# A nanobody against a bacterial PDZ domain-containing protein

Let's begin with the starting design, a nanobody of 113 residues, and its target, a bacterial PDZ domain-containing protein. Every structure and binding effect here is computed, and none has been measured.

Target sequence: MLVACTGPLSFLAASPKRGTIGAILAQTPDGRLYVREAPEGLGAARAGVQPGDEILLIDGRDVRQLSTEAVHRALAGSVGSPVKLTLVRGNSIVRVTVWRTEPVRAGTRPP

Starting nanobody: DVQLQASGGGSVQAGGSLRLSCVASQNISRFYLMGWYRQVPGSQRERVALIHKKSTDYAGSVEGRFTISRDNAKNSIYLQMNNLKPEDSAVYYCRASTSDVYWGQGTQVTVSS

Structure prediction before any mutation:
Amino acid sequence: MLVACTGPLSFLAASPKRGTIGAILAQTPDGRLYVREAPEGLGAARAGVQPGDEILLIDGRDVRQLSTEAVHRALAGSVGSPVKLTLVRGNSIVRVTVWRTEPVRAGTRPP
Amino acid sequence: DVQLQASGGGSVQAGGSLRLSCVASQNISRFYLMGWYRQVPGSQRERVALIHKKSTDYAGSVEGRFTISRDNAKNSIYLQMNNLKPEDSAVYYCRASTSDVYWGQGTQVTVSS
């Protein structure tokens, strides 16, 4: 997720909520995608994603071949569903499965 | 400008082996990430294998059968392909990345039943 965001205070009636990986991302001008933050308690942090990781692949798809909208769409999905990420961390390629969680809103705890 | 020349493709029976080579026109130590992709007509290029430093990554369909390697002295990366299957038939492209992405021309691999 380029921005882990929900609307302002959202206690909406029983609409299904779209899950996220629970990370704040930054994209460089050349299209590389980095984890800026992975808040504790959300999917990315639970899977071991760390600030500074570069995301290379989302479910095997090369992020350098995706538009920003396509990246956002690929990271989003149903709460509790998995997405496989291939990351670069320092000198290593790291593969993780991230289980999507509900977006965190001010004053609520993640599941 | 960077040129990547892939070679080593050819025709082989199922169960056979091939080794692909990709030679860069510049020192490959400058590339952050290198790898092999493949494409069948009518589909997008799919990642086959990546290498970053000594660390590697493989598509699930080739894991255990293919090995990517790197030789900085020869400005080359390689893909050793063992136990080839008809579904491995494709044009194989090497890719190298800095801030820019560079592709080779590709080399055809054809695996017969």

Numbering runs sequentially along each chain, without an antibody scheme. In the binder's CDR1, Y32 lies against target R32 and hydrogen-bonds to target E54, while L33 rests on target L56. CDR2 follows the target from V88 to R95: binder H52, K53 and S55 cover a loop and the adjoining strand, and binder D57 forms a salt bridge with target R95.

The binder has its own R95, in CDR3, which pairs with target D62, and nearby S99 hydrogen-bonds through its backbone to target R64. The framework joins in too, with Y37 meeting target D62, R47 meeting target L57, and E63 meeting target R95.

Each round mutates the current lead and is compared with it. For now, that is the starting design.

## The three binding loops

We first try L33W+S99T, and predicted affinity is much lower. No reliable binding pose emerges, so we have only the old contacts to go on: binder L33 against target L56, and binder S99 beside target D30 and R64. Tryptophan may be too bulky for the leucine's place, but threonine adds a branch to CDR3, and we cannot separate the two effects.

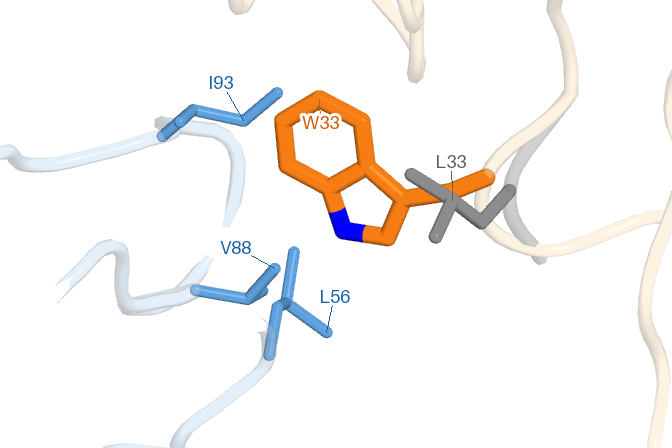
L33W laid onto the earlier pose near target L56, V88 and I93, with the old side chain gray, the new one orange and target residues blue. Each close-up shows one of several predicted models, with close polar atoms joined by dashes; the text follows the consensus of the predictions, so the two can differ.

Next comes D57Q in CDR2, which is expected to reduce affinity sharply. The binder's aspartate touches target I93 and pairs with target R95, whereas the glutamine variant cannot be placed with confidence. A longer, neutral side chain gives up that charge pairing, which is probably part of the cost.

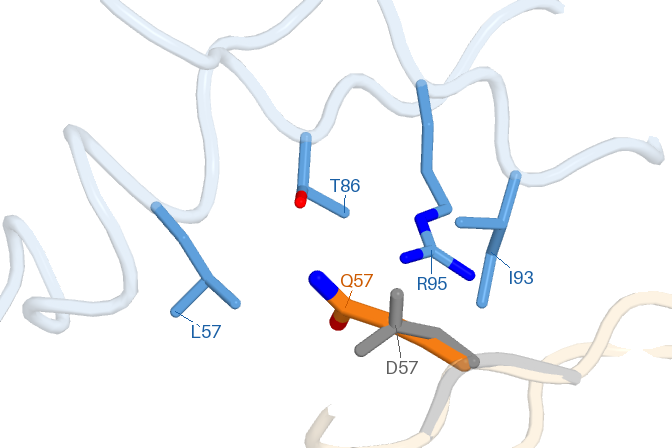
D57Q laid onto the earlier pose, with target L57, T86, I93 and R95.

With Y32N+S99E, predicted affinity is lower. The nanobody adopts a different pose. Its N32 leaves the tyrosine's partners, target R32 and E54, and hydrogen-bonds to target D62, R64 and the L56 backbone. Binder E99 trades target D30 and R64 for Q65. New hydrogen bonds need not make up for the arrangement they replace.

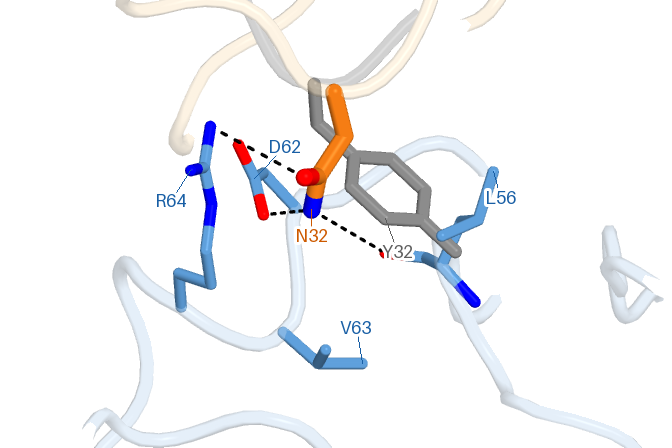
Y32N near target L56, D62, V63 and R64, with the old binder laid onto the new pose.

D100K, in CDR3, gives a much lower predicted affinity. The binder's aspartate only grazes target R64, yet with lysine there is no dependable pose. Reversing a charge near arginine could be unfavorable in this design, though so faint a contact hardly explains the size of the effect.

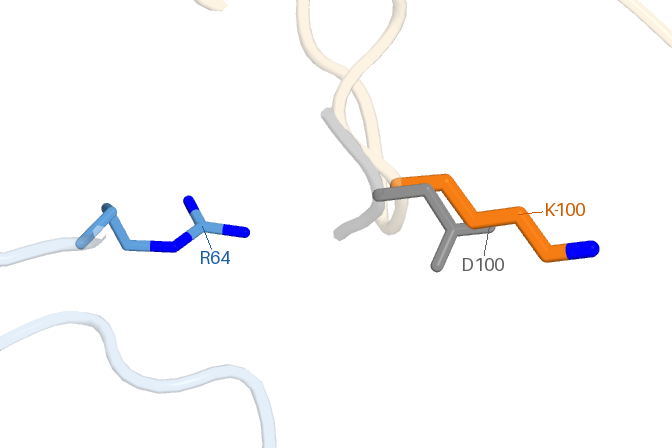
D100K laid onto the earlier pose beside target R64.

Now take Y32F+S55P, a pair expected to reduce affinity greatly. The complex becomes uncertain. Phenylalanine lacks the hydroxyl that binder Y32 offers target E54. Proline constrains CDR2 and has neither a hydroxyl nor a backbone NH, where binder S55 hydrogen-bonds to the backbone of target I93. Either mutation could be responsible.

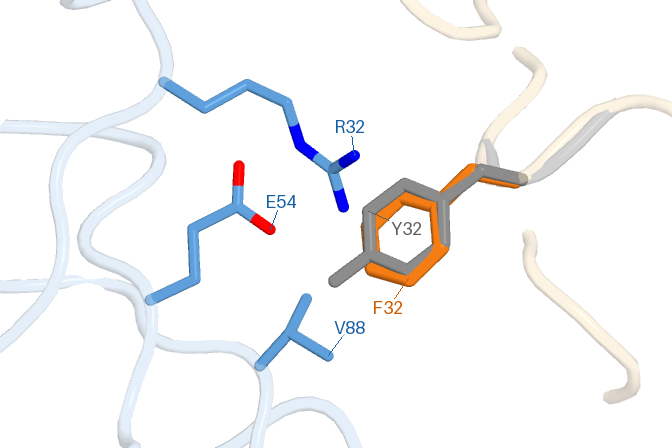
Y32F laid onto the earlier pose, with target R32, E54 and V88.

For Y58R, in CDR2, predicted affinity is again far lower. The binder's tyrosine has only a marginal contact with target R95, and the variant finds no convincing pose. Added positive charge or a disturbed loop might matter, but the contacts do not tell us.

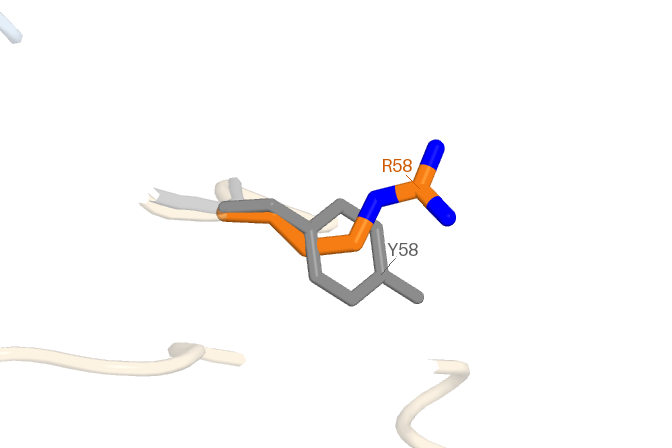
Y58R laid onto the earlier pose, with no target residue close enough to draw.

The combination S55G+R95Y is expected to reduce affinity. Binder G55 loses the serine's hydrogen bond and scarcely reaches target I93. Binder Y95 hydrogen-bonds to target D62 and Q65 but cannot keep the salt bridge. The interface also shifts: binder L33 moves from target L56 to D62, and binder Y37 and H52 lose their hydrogen bonds. We cannot assign that to one mutation.

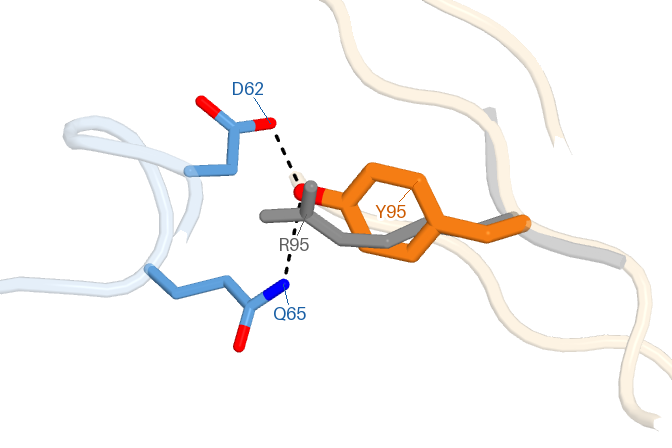
R95Y near target D62 and Q65, with the old binder laid onto the new pose.

## CDR1 and the target's strands

Y32H leaves predicted affinity far lower. Where the binder's tyrosine sits against target R32 and bonds to E54, histidine merely brushes those residues and R64. It is aromatic and polar too, but it seems to lack the reach.

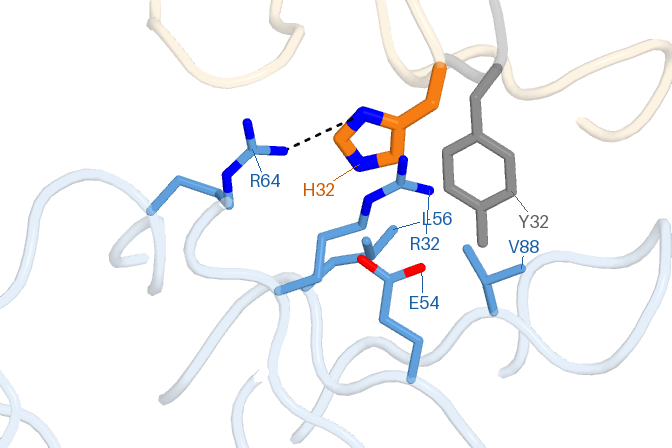
Y32H among target R32, E54, L56, R64 and V88.

One position along, L33F is expected to reduce affinity severely. The binder's leucine meets target L56, and with phenylalanine the pose is unresolved. Together with the earlier tryptophan variant, this suggests a hydrophobic spot with little room for a rigid ring.

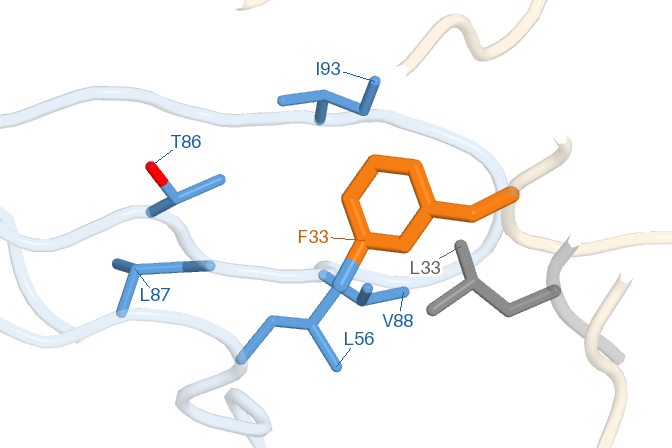
L33F with target L56, T86, L87, V88 and I93.

## CDR3 and the target's arginines

We turn to T98D, and predicted affinity is higher. The binder's threonine is only loosely near target R64, and aspartate is loosely near both R32 and R64. No salt bridge appears, so general attraction to this positive patch is a possible explanation, but an unproven one. T98D becomes the current lead.

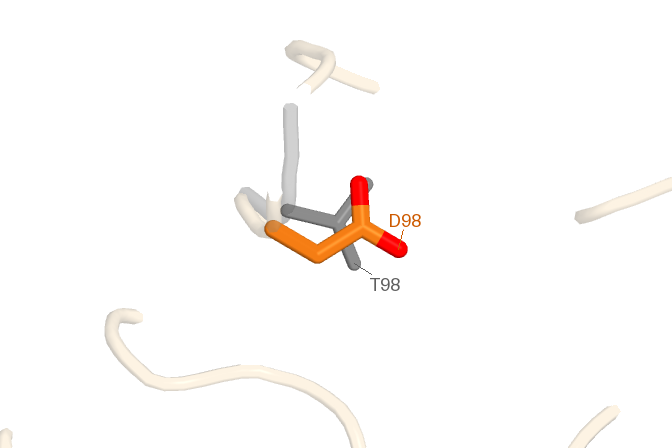
T98D, with no target residue near enough to be drawn.

Lengthening that side chain with D98E makes predicted affinity much lower. Binder E98 keeps the charge and even gains a backbone hydrogen bond to target R64, so the contacts do not account for the result. Charge alone is evidently not enough here, and length or loop shape may also count. D98 stays.

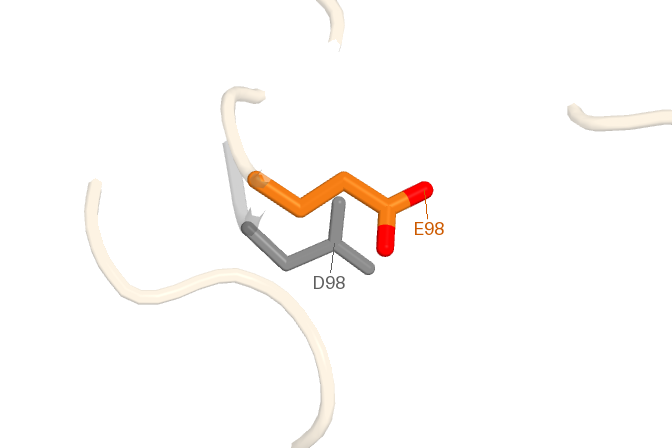
D98E, with no target residue near enough to be drawn.

S97D+D100K is expected to enhance affinity. Binder S97 has no lasting target contact, but D97 forms a salt bridge with target R64, and binder D98 gains a backbone hydrogen bond to the same arginine. Binder K100, like its predecessor, only skims R64.

Remember that D100K alone was very costly in the starting design. Aspartates at 97 and 98 may now offset its positive charge, though we never see S97D alone and cannot divide the credit. Both mutations join T98D in the current lead.

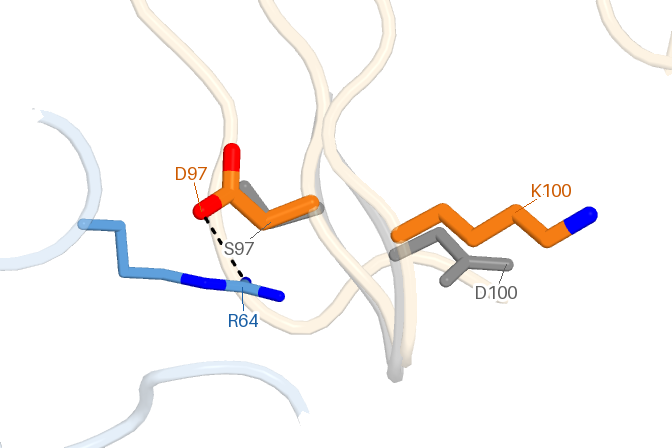
S97D+D100K beside target R64.

## Around CDR1, CDR2 and CDR3

With Y32R, predicted affinity is lower. In the current lead, binder Y32 hydrogen-bonds to target R32, E54 and R64. The new arginine makes a salt bridge with E54, but it also brings positive charge close to both target arginines. Hydrogen bonds gained by binder R47 and D98 do not compensate. A neutral side chain that can both donate and accept hydrogen bonds seems better suited to this mix of charges.

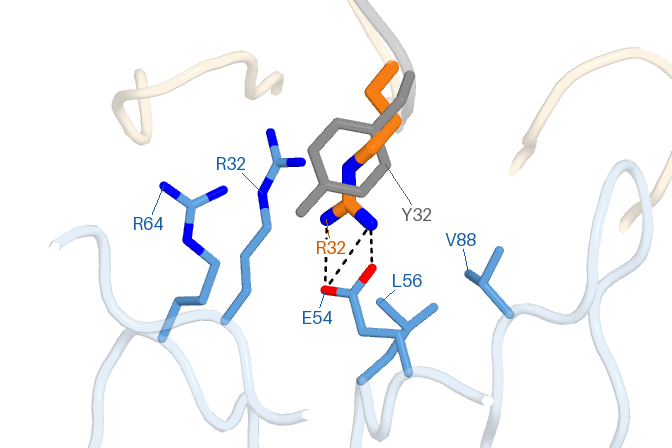
Y32R among target R32, E54, L56, R64 and V88.

The pair S55K+S99G is expected to reduce affinity substantially. Binder K55 still touches target I93, but loses the serine's hydrogen bond to its backbone and the contact with target S92. Binder G99 retains the backbone bond to target R64. Elsewhere, binder R45 gains a bond to target Q65, while binder Y32 and D98 lose theirs to R64. This round alone cannot tell us which mutation matters.

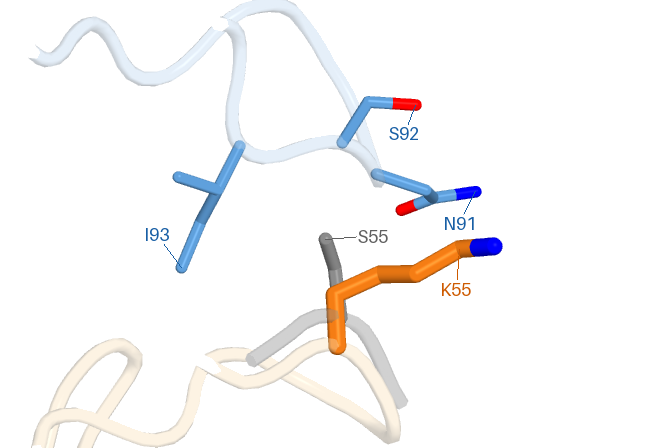
S55K beside target N91, S92 and I93.

L50I+D97A leaves predicted affinity about the same. Binder position 50, in CDR2, switches from target L57 to I93, and binder D57 picks up target T86. Meanwhile binder A97 gives up the salt bridge with target R64. Either the changes offset each other or that bridge is worth less than it looks. The current lead keeps L50 and D97.

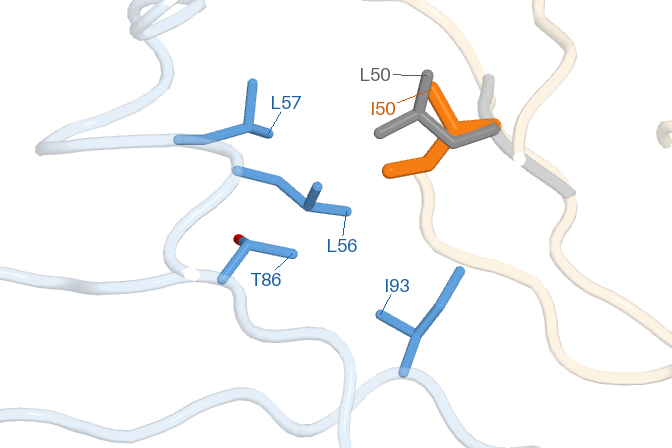
L50I with target L56, L57, T86 and I93.

Now S99G comes alone, and predicted affinity is higher. The bond from binder position 99 to target R64 survives, as a backbone bond can without a side chain. Framework residues Q44 and R45 gain hydrogen bonds to target Q65, while binder Y32 and D98 lose theirs to R64. Glycine's flexibility may let the nanobody settle closer to Q65.

S99G enters the current lead. It also points to S55K as the likely source of the loss when the two came together.

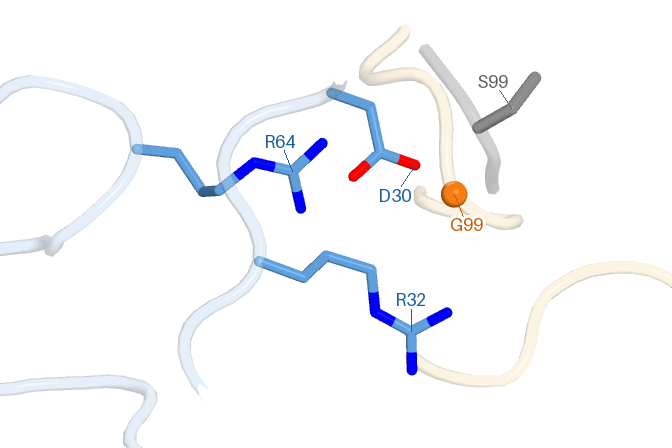
S99G near target D30, R32 and R64.

## CDR2 along the target's loop and strand

D57S is expected to reduce affinity. The binder's serine still meets target I93, but the salt bridge to target R95 goes, as does the bond from binder Q44 to target Q65. Serine and glutamine both remove the charge and both fare worse, which supports a role for the acid, although it does not explain why glutamine cost more.

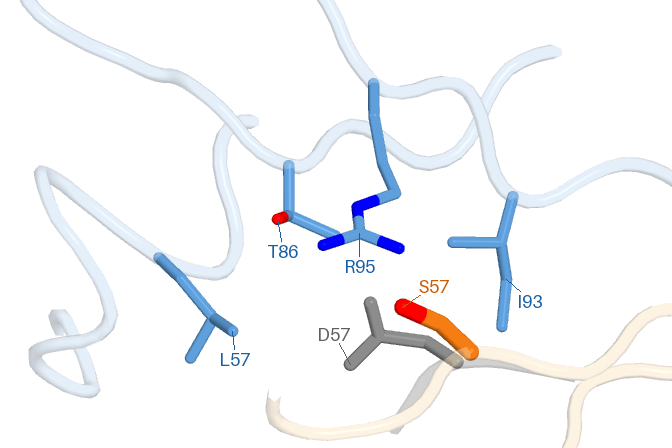
D57S with target L57, T86, I93 and R95.

For D57H+Y58R, predicted affinity is far lower. No trustworthy pose is found. The pair removes the binder's acid facing target R95 and adds a positive charge next door. Y58R was already damaging alone in the starting design, so we learn little about histidine itself.

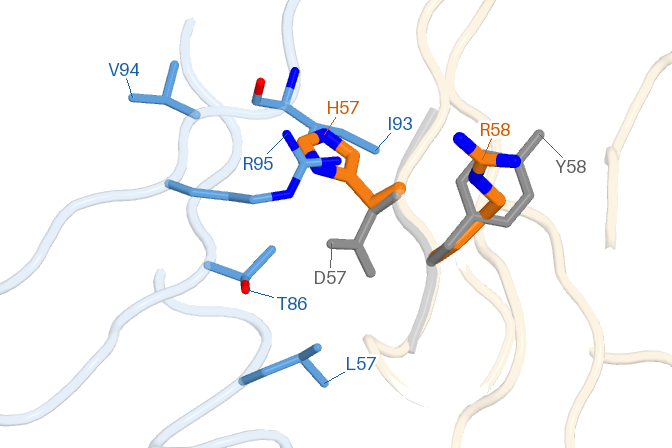
D57H+Y58R laid onto the earlier pose, with target L57, T86, I93, V94 and R95.

H52L is expected to reduce affinity by a wide margin. The binder's leucine keeps the histidine's contacts with target V88, N91, S92 and I93, but cannot make its hydrogen bond to the backbone of target G90. That polar link appears to matter, even with hydrophobic neighbors close by.

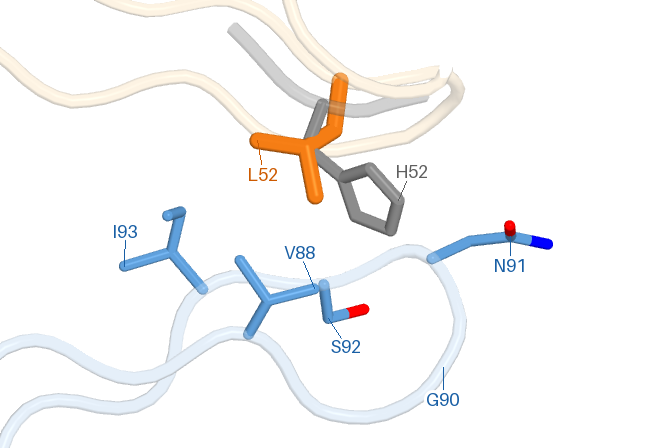
H52L among target V88, G90, N91, S92 and I93.

## What this target wants from a binder

The best design carries S97D+T98D+S99G+D100K, all in CDR3. Its predicted affinity is much higher than that of the starting design, and its interface is modelled with confidence.

Final nanobody: DVQLQASGGGSVQAGGSLRLSCVASQNISRFYLMGWYRQVPGSQRERVALIHKKSTDYAGSVEGRFTISRDNAKNSIYLQMNNLKPEDSAVYYCRADDGKVYWGQGTQVTVSS

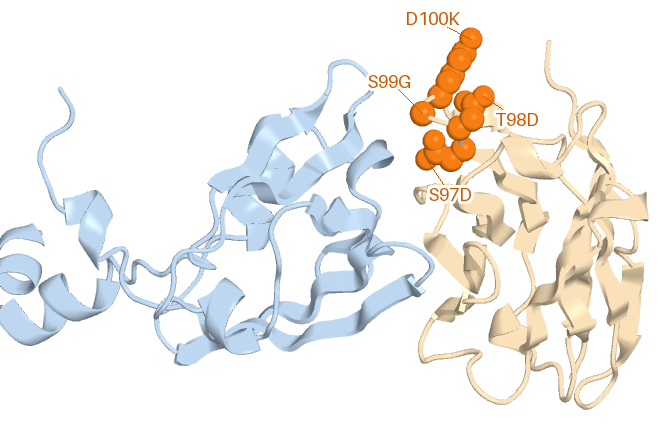
The whole final complex, with the target pale blue, the binder pale orange and side chains that differ from the start as orange spheres.

The predictions favor keeping CDR1 and CDR2 as they began. Binder position 32 wants tyrosine, neutral and long enough to bond with target R32 and E54, and position 33 wants leucine against target L56. Along the target's loop and strand, they favor histidine at 52 for the G90 backbone, a small serine at 55 for the I93 backbone, and aspartate at 57 for target R95. Binder R95 and Y37 remain paired with target D62, though neither is tested alone.

In CDR3, facing target R64, the predictions favor aspartate at 98 and glycine at 99. Aspartate at 97 supplies a salt bridge of uncertain worth, and lysine at 100 is supported only alongside the added aspartates.

They argue against large rings at binder position 33, neutral replacements at 57, leucine at 52, glutamate at 98, histidine or arginine at 32, arginine at 58 and probably lysine at 55. Above all, they favor judging a contact by its surroundings, since on this arginine-rich surface a new salt bridge or hydrogen bond can still accompany lower predicted affinity.